Mutating an antibody Fv against a Paenibacillus acyl carrier protein

The binder covers a patch of helix and an adjoining loop on an acyl carrier protein from Paenibacillus, a surface where acidic side chains lie among nonpolar ones.

The target sequence is MDITFETIHSALLEALDVADLPSLADRNRDLTEVGLDSIGFIRFIVTLEAELGVEIPEEYIILARMNTLNKVMQVLSTVK

The starting Fv is VH: EVQLVESGGGLIQPGGSLRLSCVVSGFTVGRARMSWIRQAPGKGLEWVSVIGIFGNIYYADSVKGRFTISRDSSQNTLYLQMNSLRAEDTAVYYCARYFGGFIAWGQGTLVTVSS VL: DIQMTQSPSPLSASVGDRVTITCQASQDISSKLNWYQQKPGKAPKLLIHDASSLEAGVPSRFSGSGSGTDFTFTISSLQPEDIATYYCQQSDSYPVTFGGGTKVEIK

A model of the two together, with the target as the first chain:
């Protein structure tokens, strides 16, 4: 599966078990403002690894470093 | 150009089965959140089912256990297998792509369940 | 399940009138509400997503507002081509649900 903002967004929906989120057109919007908490974050990491076929190193698995779509994309581009 | 074309509707007796098809062009069905939405004659819209990009599936309670959503990426087609049909399943069935709303719709296929 | 209550239904108005349709969710859905237009014999068309974001190509006389449980859809000056049924739809949780629809007619 390609790493795109759409696939990252879909992984977030699955992790939060919601039909949609408030607009994330601002890719710097804090994902905690749309419901991403610490439990949801772990589910999000697991979903990203499983669906995108990546392994995210433990040092990157910190909510504050992955709390926007842009930060998530940056981390994923470094672990390819 | 995005197009969604439903087919497979028709007249069927209660307890029967039908499979609906939605042939998609202009995007890849496996890279989109795809839904079936139905509208009984003269009535409002009712969401039926969704299949997500990663294959996660949800159903409306009224169809759970009787309907199965699926897709075939090689034919770029979405399906709805409808079993144990009831009179209340009579509706126009639309396939639709969801991205921040149902942004693309087919023109629908009519399913009539009647004795 | 989240129930969506639309009012009024039906609605009669004159060309040029300001038309207001409301949609009430049975629980807080933040801004996760969309508006659709459906003309007779046609599939619905998305007009507004995320409560207030106008879709490309949709005339500026259409607008939406609200958050939480109370949402409003407005046509600032009704045109003859706006005769249709309008639906709200929540996307907070499955099952996705629609309002009952508001049929807008010319008086």
């Amino acid at each position: 599966m390609d790493i795109t903002f759409e696939t990252i967004h879909s992984a977030l929906l699955e992790a939060l078990d919601v039909a949609d989120l408030p607009s994330l057109a601002d890719r710097n919007r804090d994902l905690t403002e749309v419901g991403l908490d610490s439990i949801g974050f772990i589910r999000f990491i697991v979903t990203l690894e499983a669906e995108l076929g990546v392994e995210i190193p433990e040092e990157y698995i910190i909510l504050a470093r992955m709390n926007t779509l842009n930060k998530v994309m940056q981390v994923l581009s470094t672990v390819k | 150009e995005v197009q969604l074309v439903e087919s497979g509707g028709g007249l069927i007796q209660p307890g029967g089965s039908l499979r609906l098809s939605c042939v998609v062009s202009g995007f890849t069905v496996g890279r989109a959140r795809m839904s079936w939405i139905r509208q009984a004659p003269g009535k409002g819209l009712e969401w039926v089912s969704v299949i997500g990009i990663f294959g996660n599936i949800y159903y409306a309670d009224s169809v759970k256990g009787r309907f199965t959503i699926s897709r075939d990426s090689s034919q770029n087609t979405l399906y709805l297998q409808m079993n144990s049909l009831r009179a209340e399943d009579t509706a126009v069935y639309y396939c639709a792509r969801y991205f921040g709303g149902f942004i693309a719709w087919g023109q629908g296929t009519l399913v009539t369940v009647s004795s | 399940d989240i129930q969506m209550t639309q009012s009024p239904s039906p609605l009669s108005a004159s060309v040029g009138d300001r038309v207001t349709i409301t949609c009430q969710a049975s629980q807080d859905i933040s801004s996760k509400l969309n508006w659709y237009q459906q003309k007779p014999g046609k599939a619905p068309k998305l007009l507004i997503h995320d409560a207030s974001s106008l879709e490309a190509g949709v005339p500026s006389r259409f607008s939406g507002s609200g958050s939480g449980t109370d949402f409003t859809f407005t046509i600032s000056s009704l045109q003859p081509e706006d005769i249709a049924t309008y639906y709200c739809q929540q996307s907070d949780s499955y099952p996705v649900t629609f309002g009952g629809g508001t049929k807008v007619e010319i008086k």

Nothing here is measured: both structures and outcomes are computed predictions. Binder residues are marked heavy or light, and numbering runs sequentially along each chain, without an antibody numbering scheme.

1. What is your call on heavy G30S with light D92L: keep, cut or indifferent? Keep; predicted binding improves greatly. In CDR-L3, light D92 makes a backbone hydrogen bond to target A19. Leucine bonds instead to the backbone of target D20 and rests against L21 and P22, plausibly suiting this acidic, partly greasy loop better than a negative charge. Heavy position 30 has no steady contact before or after, though neither mutation is tested alone. The binder also shifts: heavy R33 and I53 engage target E14, heavy I53 leaves target M1 and E6, and heavy R31 loses its salt bridge to target D2. Both mutations carry forward.

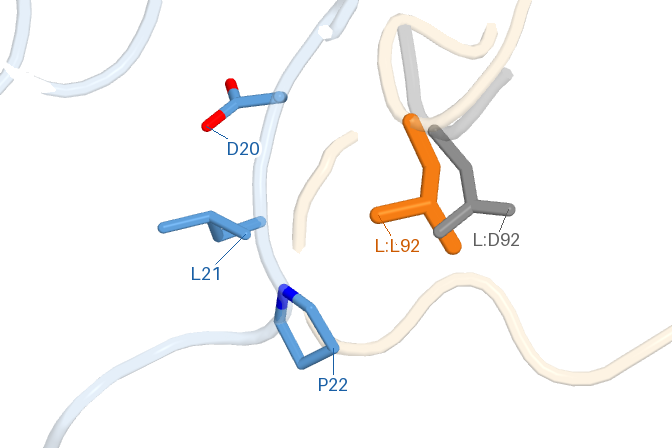
Light D92L beside target D20, L21 and P22, with the old binder laid onto the new pose, the old side chain gray, the new orange and the target blue. Each close-up shows one of several predicted models, with close polar atoms joined by dashes; a bond that most other predictions lack is treated as absent in the text.

2. Is the mutant with heavy F54N and light K32Y a better, worse or equivalent binder? Far worse, by prediction, so it is dropped. Heavy F54 in CDR-H2 lies against target E14, R43 and V46, while light K32 in CDR-L1 forms a salt bridge with target D20. The mutant cannot be placed reliably; losing the ring's packing, the charge pair or both could be responsible.

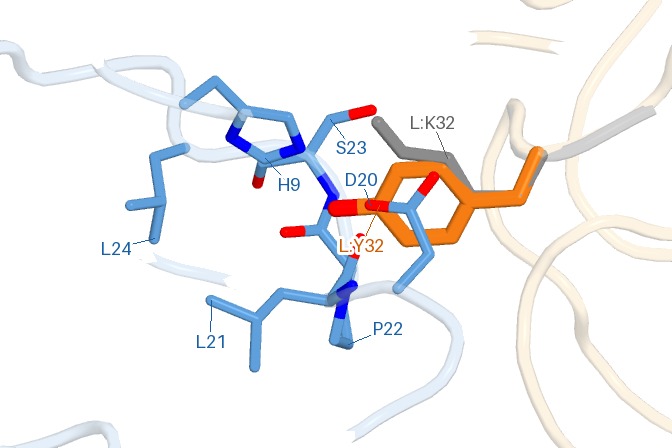
Light K32Y overlaid on the earlier pose, near target H9 and D20 to L24.

3. Does heavy Y58F with light S93V hurt binding? Yes, predicted binding falls sharply, and neither is kept. Heavy Y58 in CDR-H2 hydrogen-bonds to target D17, whereas light S93 only grazes target A19. No dependable pose emerges, but phenylalanine lacks the hydroxyl that can donate a bond to aspartate, making that loss a reasonable suspect.

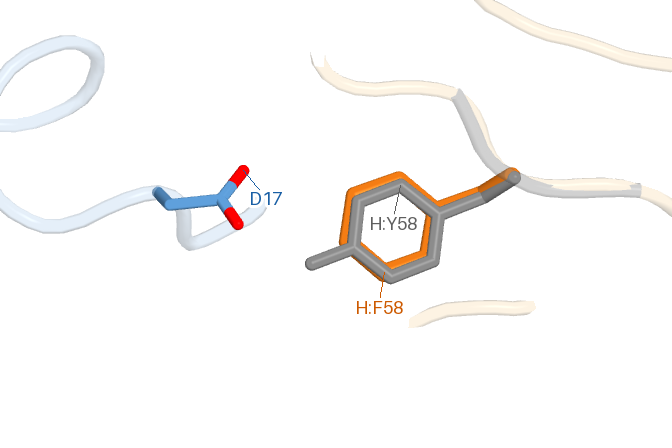
Heavy Y58F overlaid on the earlier pose, beside target D17.

4. True or false: the mutant with heavy R33F and heavy N56H binds about as well as the best design so far? False; it is predicted to bind far worse and is discarded. Heavy R33 in CDR-H1 pairs with target E14 and bonds to the backbone of A19; phenylalanine merely leans on target S10, L13 and E14. Heavy position 56 exchanges a hydrogen bond to target D17 for packing against E14. The pose moves, taking heavy F54 off target R43 and V46. The new packing apparently cannot replace the polar bonds.

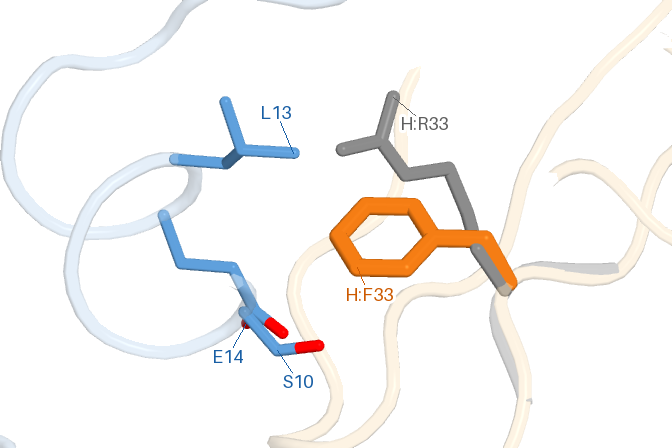
Heavy R33F near target S10, L13 and E14, with the old binder laid onto the new pose.

5. Does the mutant with heavy R97H and light D50Y gain or lose affinity? It loses much of its predicted affinity and is set aside. Heavy R97 in CDR-H3 just brushes target M1, and light D50 in CDR-L2 has no lasting contact. The mutant's placement is uncertain, and the contacts do not explain the loss.

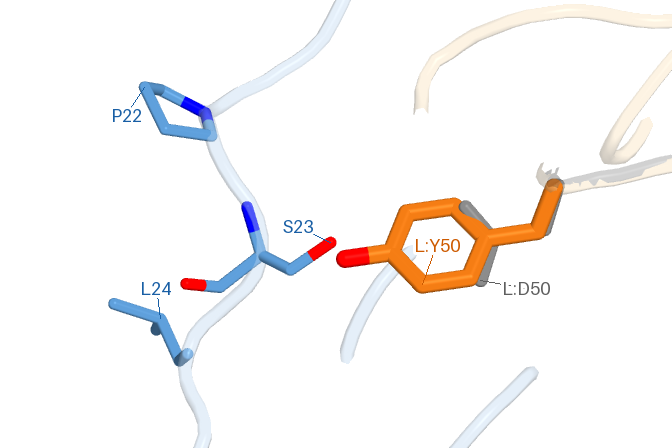
Light D50Y overlaid on the earlier pose, near target P22, S23 and L24.

6. Does heavy R31W with light K32Y raise binding? It doesn't; modelled binding drops steeply, and both are rejected. Heavy R31 in CDR-H1 hardly reaches target A50, but tyrosine at light 32 again removes the positive partner of target D20. That is a plausible cost, although there is no trustworthy pose to confirm it.

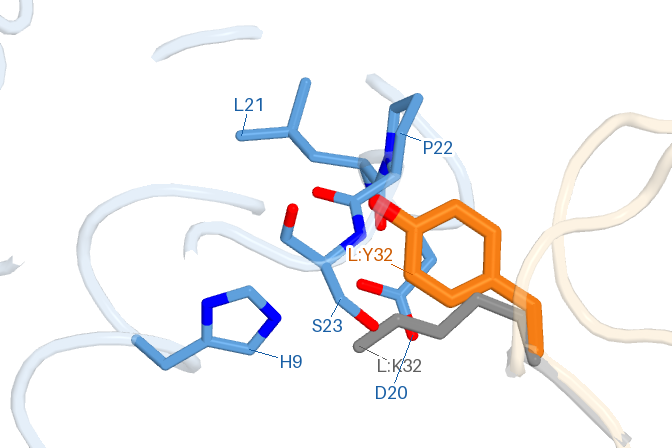
Light K32Y overlaid on the earlier pose, near target H9 and D20 to S23.

7. Keep, cut or indifferent for light S31T with light D50S? Cut; predicted binding is much weaker. Light S31 in CDR-L1 only skims target S23, and light D50 holds no steady contact. The mutant settles into no clear pose, a result these sparse contacts cannot account for.

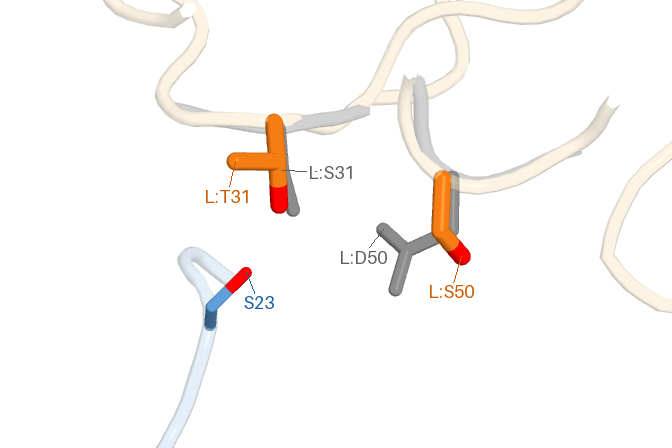
Light D50S and S31T overlaid on the earlier pose, near target S23.

8. How do you rate heavy F99Y with light K32F: better, worse or equivalent? Far worse in predicted binding, so neither stays. Heavy F99 in CDR-H3 sits against target M1, T7 and S10, where an added hydroxyl may not fit. Phenylalanine at light 32 cannot form the salt bridge to target D20. With no reliable pose, either mutation could be at fault.

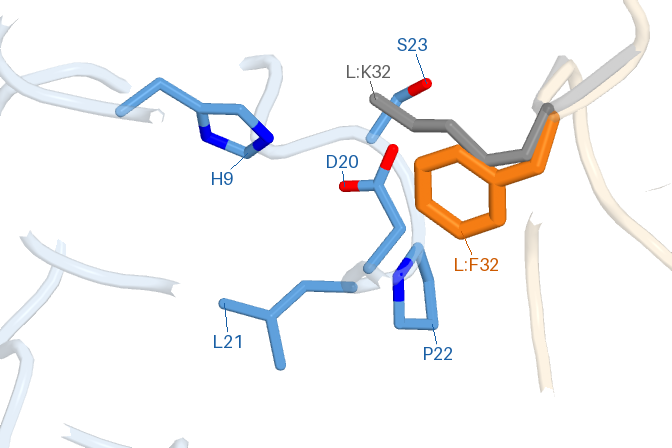
Light K32F overlaid on the earlier pose, near target H9 and D20 to S23.

9. Do heavy Y58N and heavy Y98L together harm binding? Yes, severely in the prediction, and they are dropped. Heavy Y98 in CDR-H3 has no consistent contact, while heavy Y58 both touches and bonds to target D17. Asparagine can donate hydrogen bonds but may be too short here; the mutant's own contacts are unresolved.

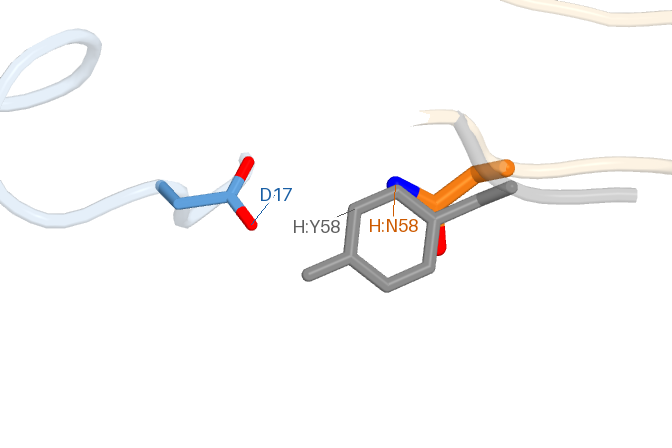
Heavy Y58N beside target D17.

10. Heavy F54Y with light L92I leaves binding about equal to that of the best design so far: true or false? False; computed binding is far worse, and the pair is rejected. Tyrosine adds a hydroxyl to the ring lying on target E14, R43 and V46. Isoleucine branches closer to the backbone than the leucine beside target L21 and P22. The mutant has no convincing pose, suggesting that at least one site is sensitive to shape.

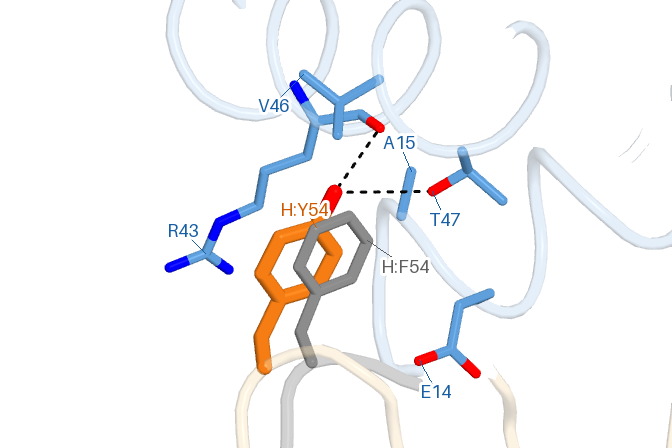
Heavy F54Y among target E14, A15, R43, V46 and T47.

11. Is affinity gained or lost with heavy I53S and heavy F99R? Predicted affinity is lost, so the mutant is not kept. Serine at heavy 53, in CDR-H2, hydrogen-bonds to target E14 but gives up isoleucine's packing there. Arginine at heavy 99 still touches target M1, loses T7, bonds to S10 and forms a salt bridge with E51. Meanwhile heavy F54 leaves target V46. The added polar bonds, which must compete with water, seem not to repay the lost packing.

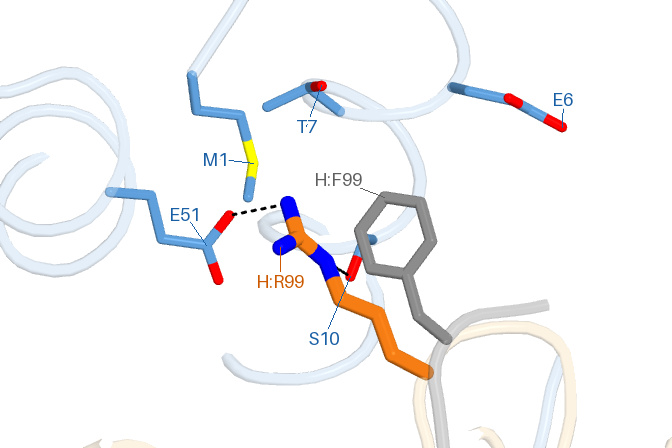
Heavy F99R among target M1, E6, T7, S10 and E51.

12. Will heavy Y58H with light L92D raise binding? No, it greatly lowers predicted binding and is discarded. Histidine may not reach target D17 as tyrosine does, and restoring aspartate at light 92 puts a negative charge near target D20 while removing leucine's packing. No firm pose results, and the accompanying mutation keeps this from being a clean test of the leucine.

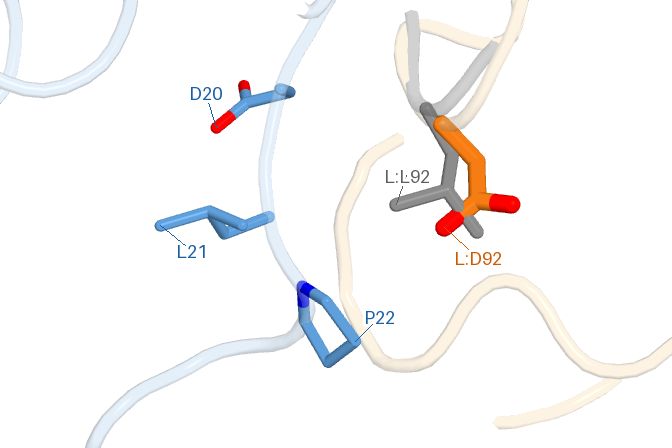
Light L92D overlaid on the earlier pose, beside target D20, L21 and P22.

13. What is your call on heavy R33L with heavy F54M: keep, cut or indifferent? Cut; expected binding worsens greatly. Leucine cannot reproduce arginine's bonds to target E14 and A19, and flexible methionine may cover target R43 and V46 less well than a flat ring. Both are inferences, since the mutant's position on the target is unclear.

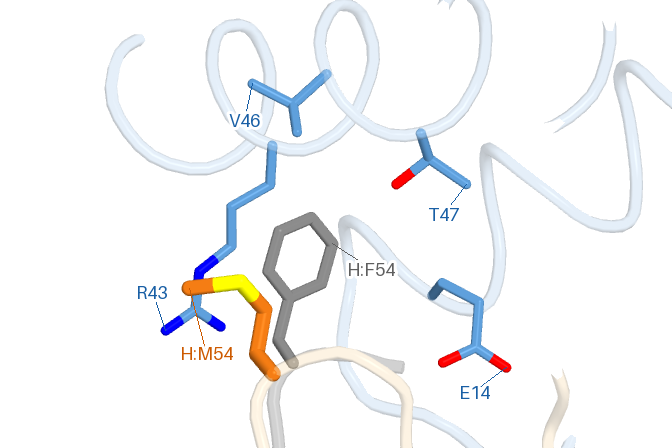
Heavy F54M overlaid on the earlier pose, near target E14, R43, V46 and T47.

14. Do heavy F99L and light S31Y make a better, worse or equivalent binder? A far worse one, as modelled, and neither is retained. Leucine at heavy 99 only grazes target S10, where phenylalanine covers M1, T7 and S10. Tyrosine at light 31 turns a faint touch on target S23 into packing, which apparently fails to offset the loss on the helix.

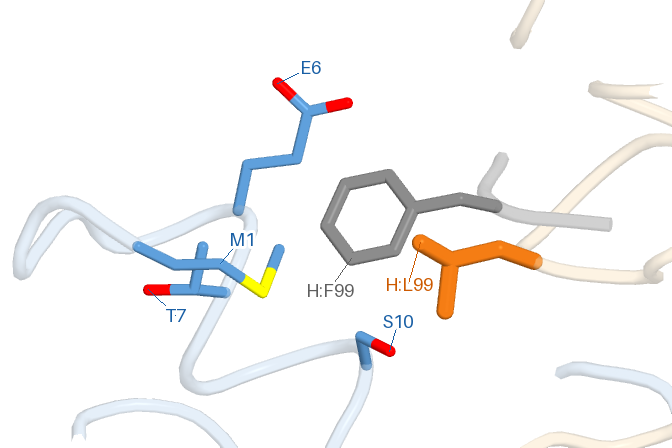
Heavy F99L near target M1, E6, T7 and S10.

15. Does heavy F99Y with light S30E hurt binding? Yes, predicted binding suffers badly, so both go. Light S30 in CDR-L1 touches target P22 and bonds to the backbone of S23. Glutamate may be repelled by the acidic target, and the hydroxyl at heavy 99 may again fit poorly. The pose is too uncertain to choose between these explanations.

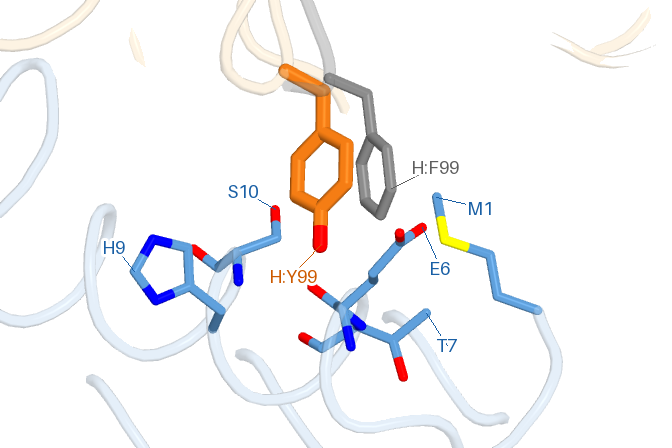
Heavy F99Y overlaid on the earlier pose, near target M1, E6, T7, H9 and S10.

16. True or false: the mutant with light D50E and light Y94V roughly matches the best design so far? False; its computed binding is far weaker, and it is dropped. Light Y94 in CDR-L3 rests on target A19, which valine may be too small to reach, though no clear pose shows this. Light D50 lacks a steady contact, yet every mutant altering it fares badly, so an indirect role is possible.

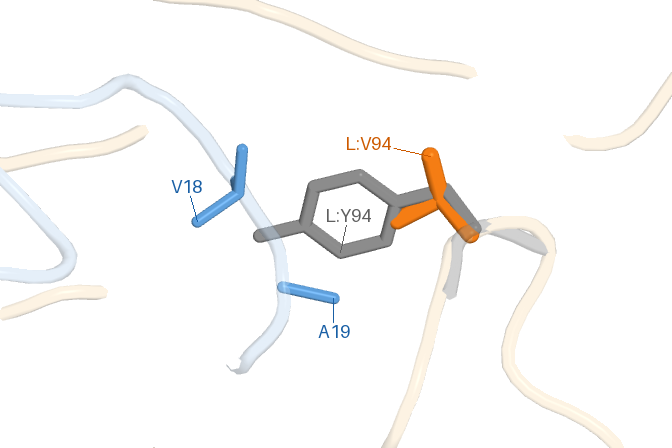
Light Y94V overlaid on the earlier pose, beside target V18 and A19.

17. Does the mutant with light S30L and light H49N gain or lose affinity? It loses heavily in predicted affinity and is set aside. Leucine has no hydroxyl to offer the backbone of target S23, while light H49, a framework residue, only brushes target E6. Without a dependable pose, the cause stays open.

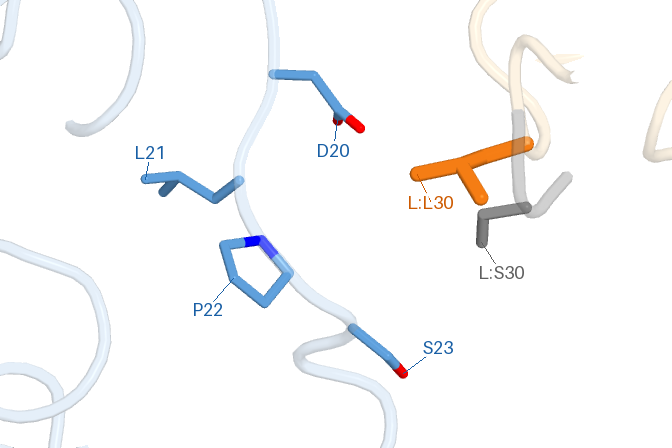
Light S30L near target D20 to S23.

18. Does heavy I103A with light S30H raise binding? It does in the prediction, and both are kept. Histidine at light 30 stays against target P22 but loses the bond to S23, so that bond appears dispensable. Light K32 gains hydrogen bonds to target S23 and the backbone of L21. Heavy R33 adds packing against target A19, while heavy I53 loses its backbone bond to target E14. Heavy position 103, in CDR-H3, has no steady contact either way. A closer fit around the target loop may explain the gain, but neither mutation can be credited alone.

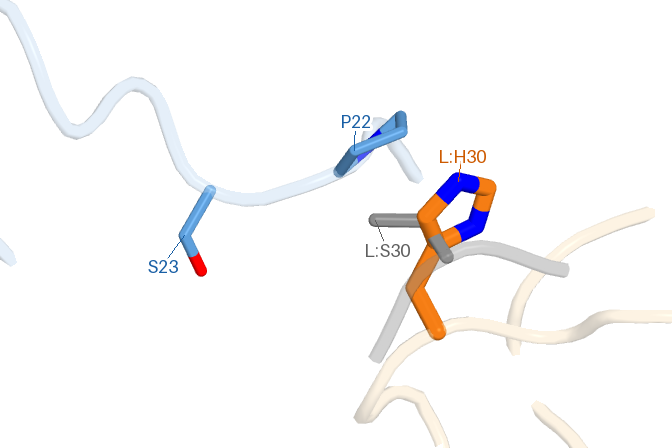
Light S30H beside target P22 and S23.

The best design overall is mutant 18, carrying heavy G30S and I103A with light S30H and D92L. It is predicted to bind far better than the start, with moderate confidence in its interface.

Its sequence is VH: EVQLVESGGGLIQPGGSLRLSCVVSGFTVSRARMSWIRQAPGKGLEWVSVIGIFGNIYYADSVKGRFTISRDSSQNTLYLQMNSLRAEDTAVYYCARYFGGFAAWGQGTLVTVSS VL: DIQMTQSPSPLSASVGDRVTITCQASQDIHSKLNWYQQKPGKAPKLLIHDASSLEAGVPSRFSGSGSGTDFTFTISSLQPEDIATYYCQQSLSYPVTFGGGTKVEIK

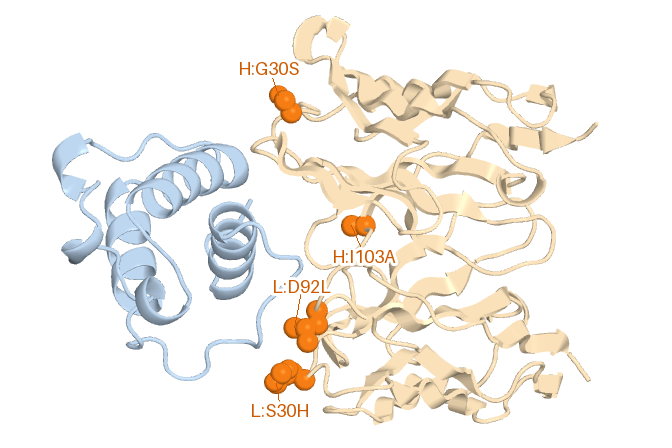
The whole final complex, with the target pale blue, the binder pale orange and side chains that differ from the start as orange spheres.

The predictions favor a binder that meets this target's acids with positive charges and hydrogen-bond donors: heavy R33 for target E14, light K32 for target D20, and heavy N56 and Y58 for target D17. They also favor nonpolar packing, with heavy F54 against target E14, R43 and V46, heavy I53 against target E14, and heavy F99 against target M1 and S10. Along the loop, light Y94, L92 and H30 cover target A19, L21 and P22 respectively, and light L92 adds a backbone bond to target D20.

The predictions argue against trading those charged or polar partners for greasy side chains, shrinking the aromatic rings, adding hydroxyls to the two phenylalanines, or placing acids at light 30 or 92. Even residues with little contact, such as light D50, may not be free to change. Because every mutant carries two mutations, each single-position preference remains an inference.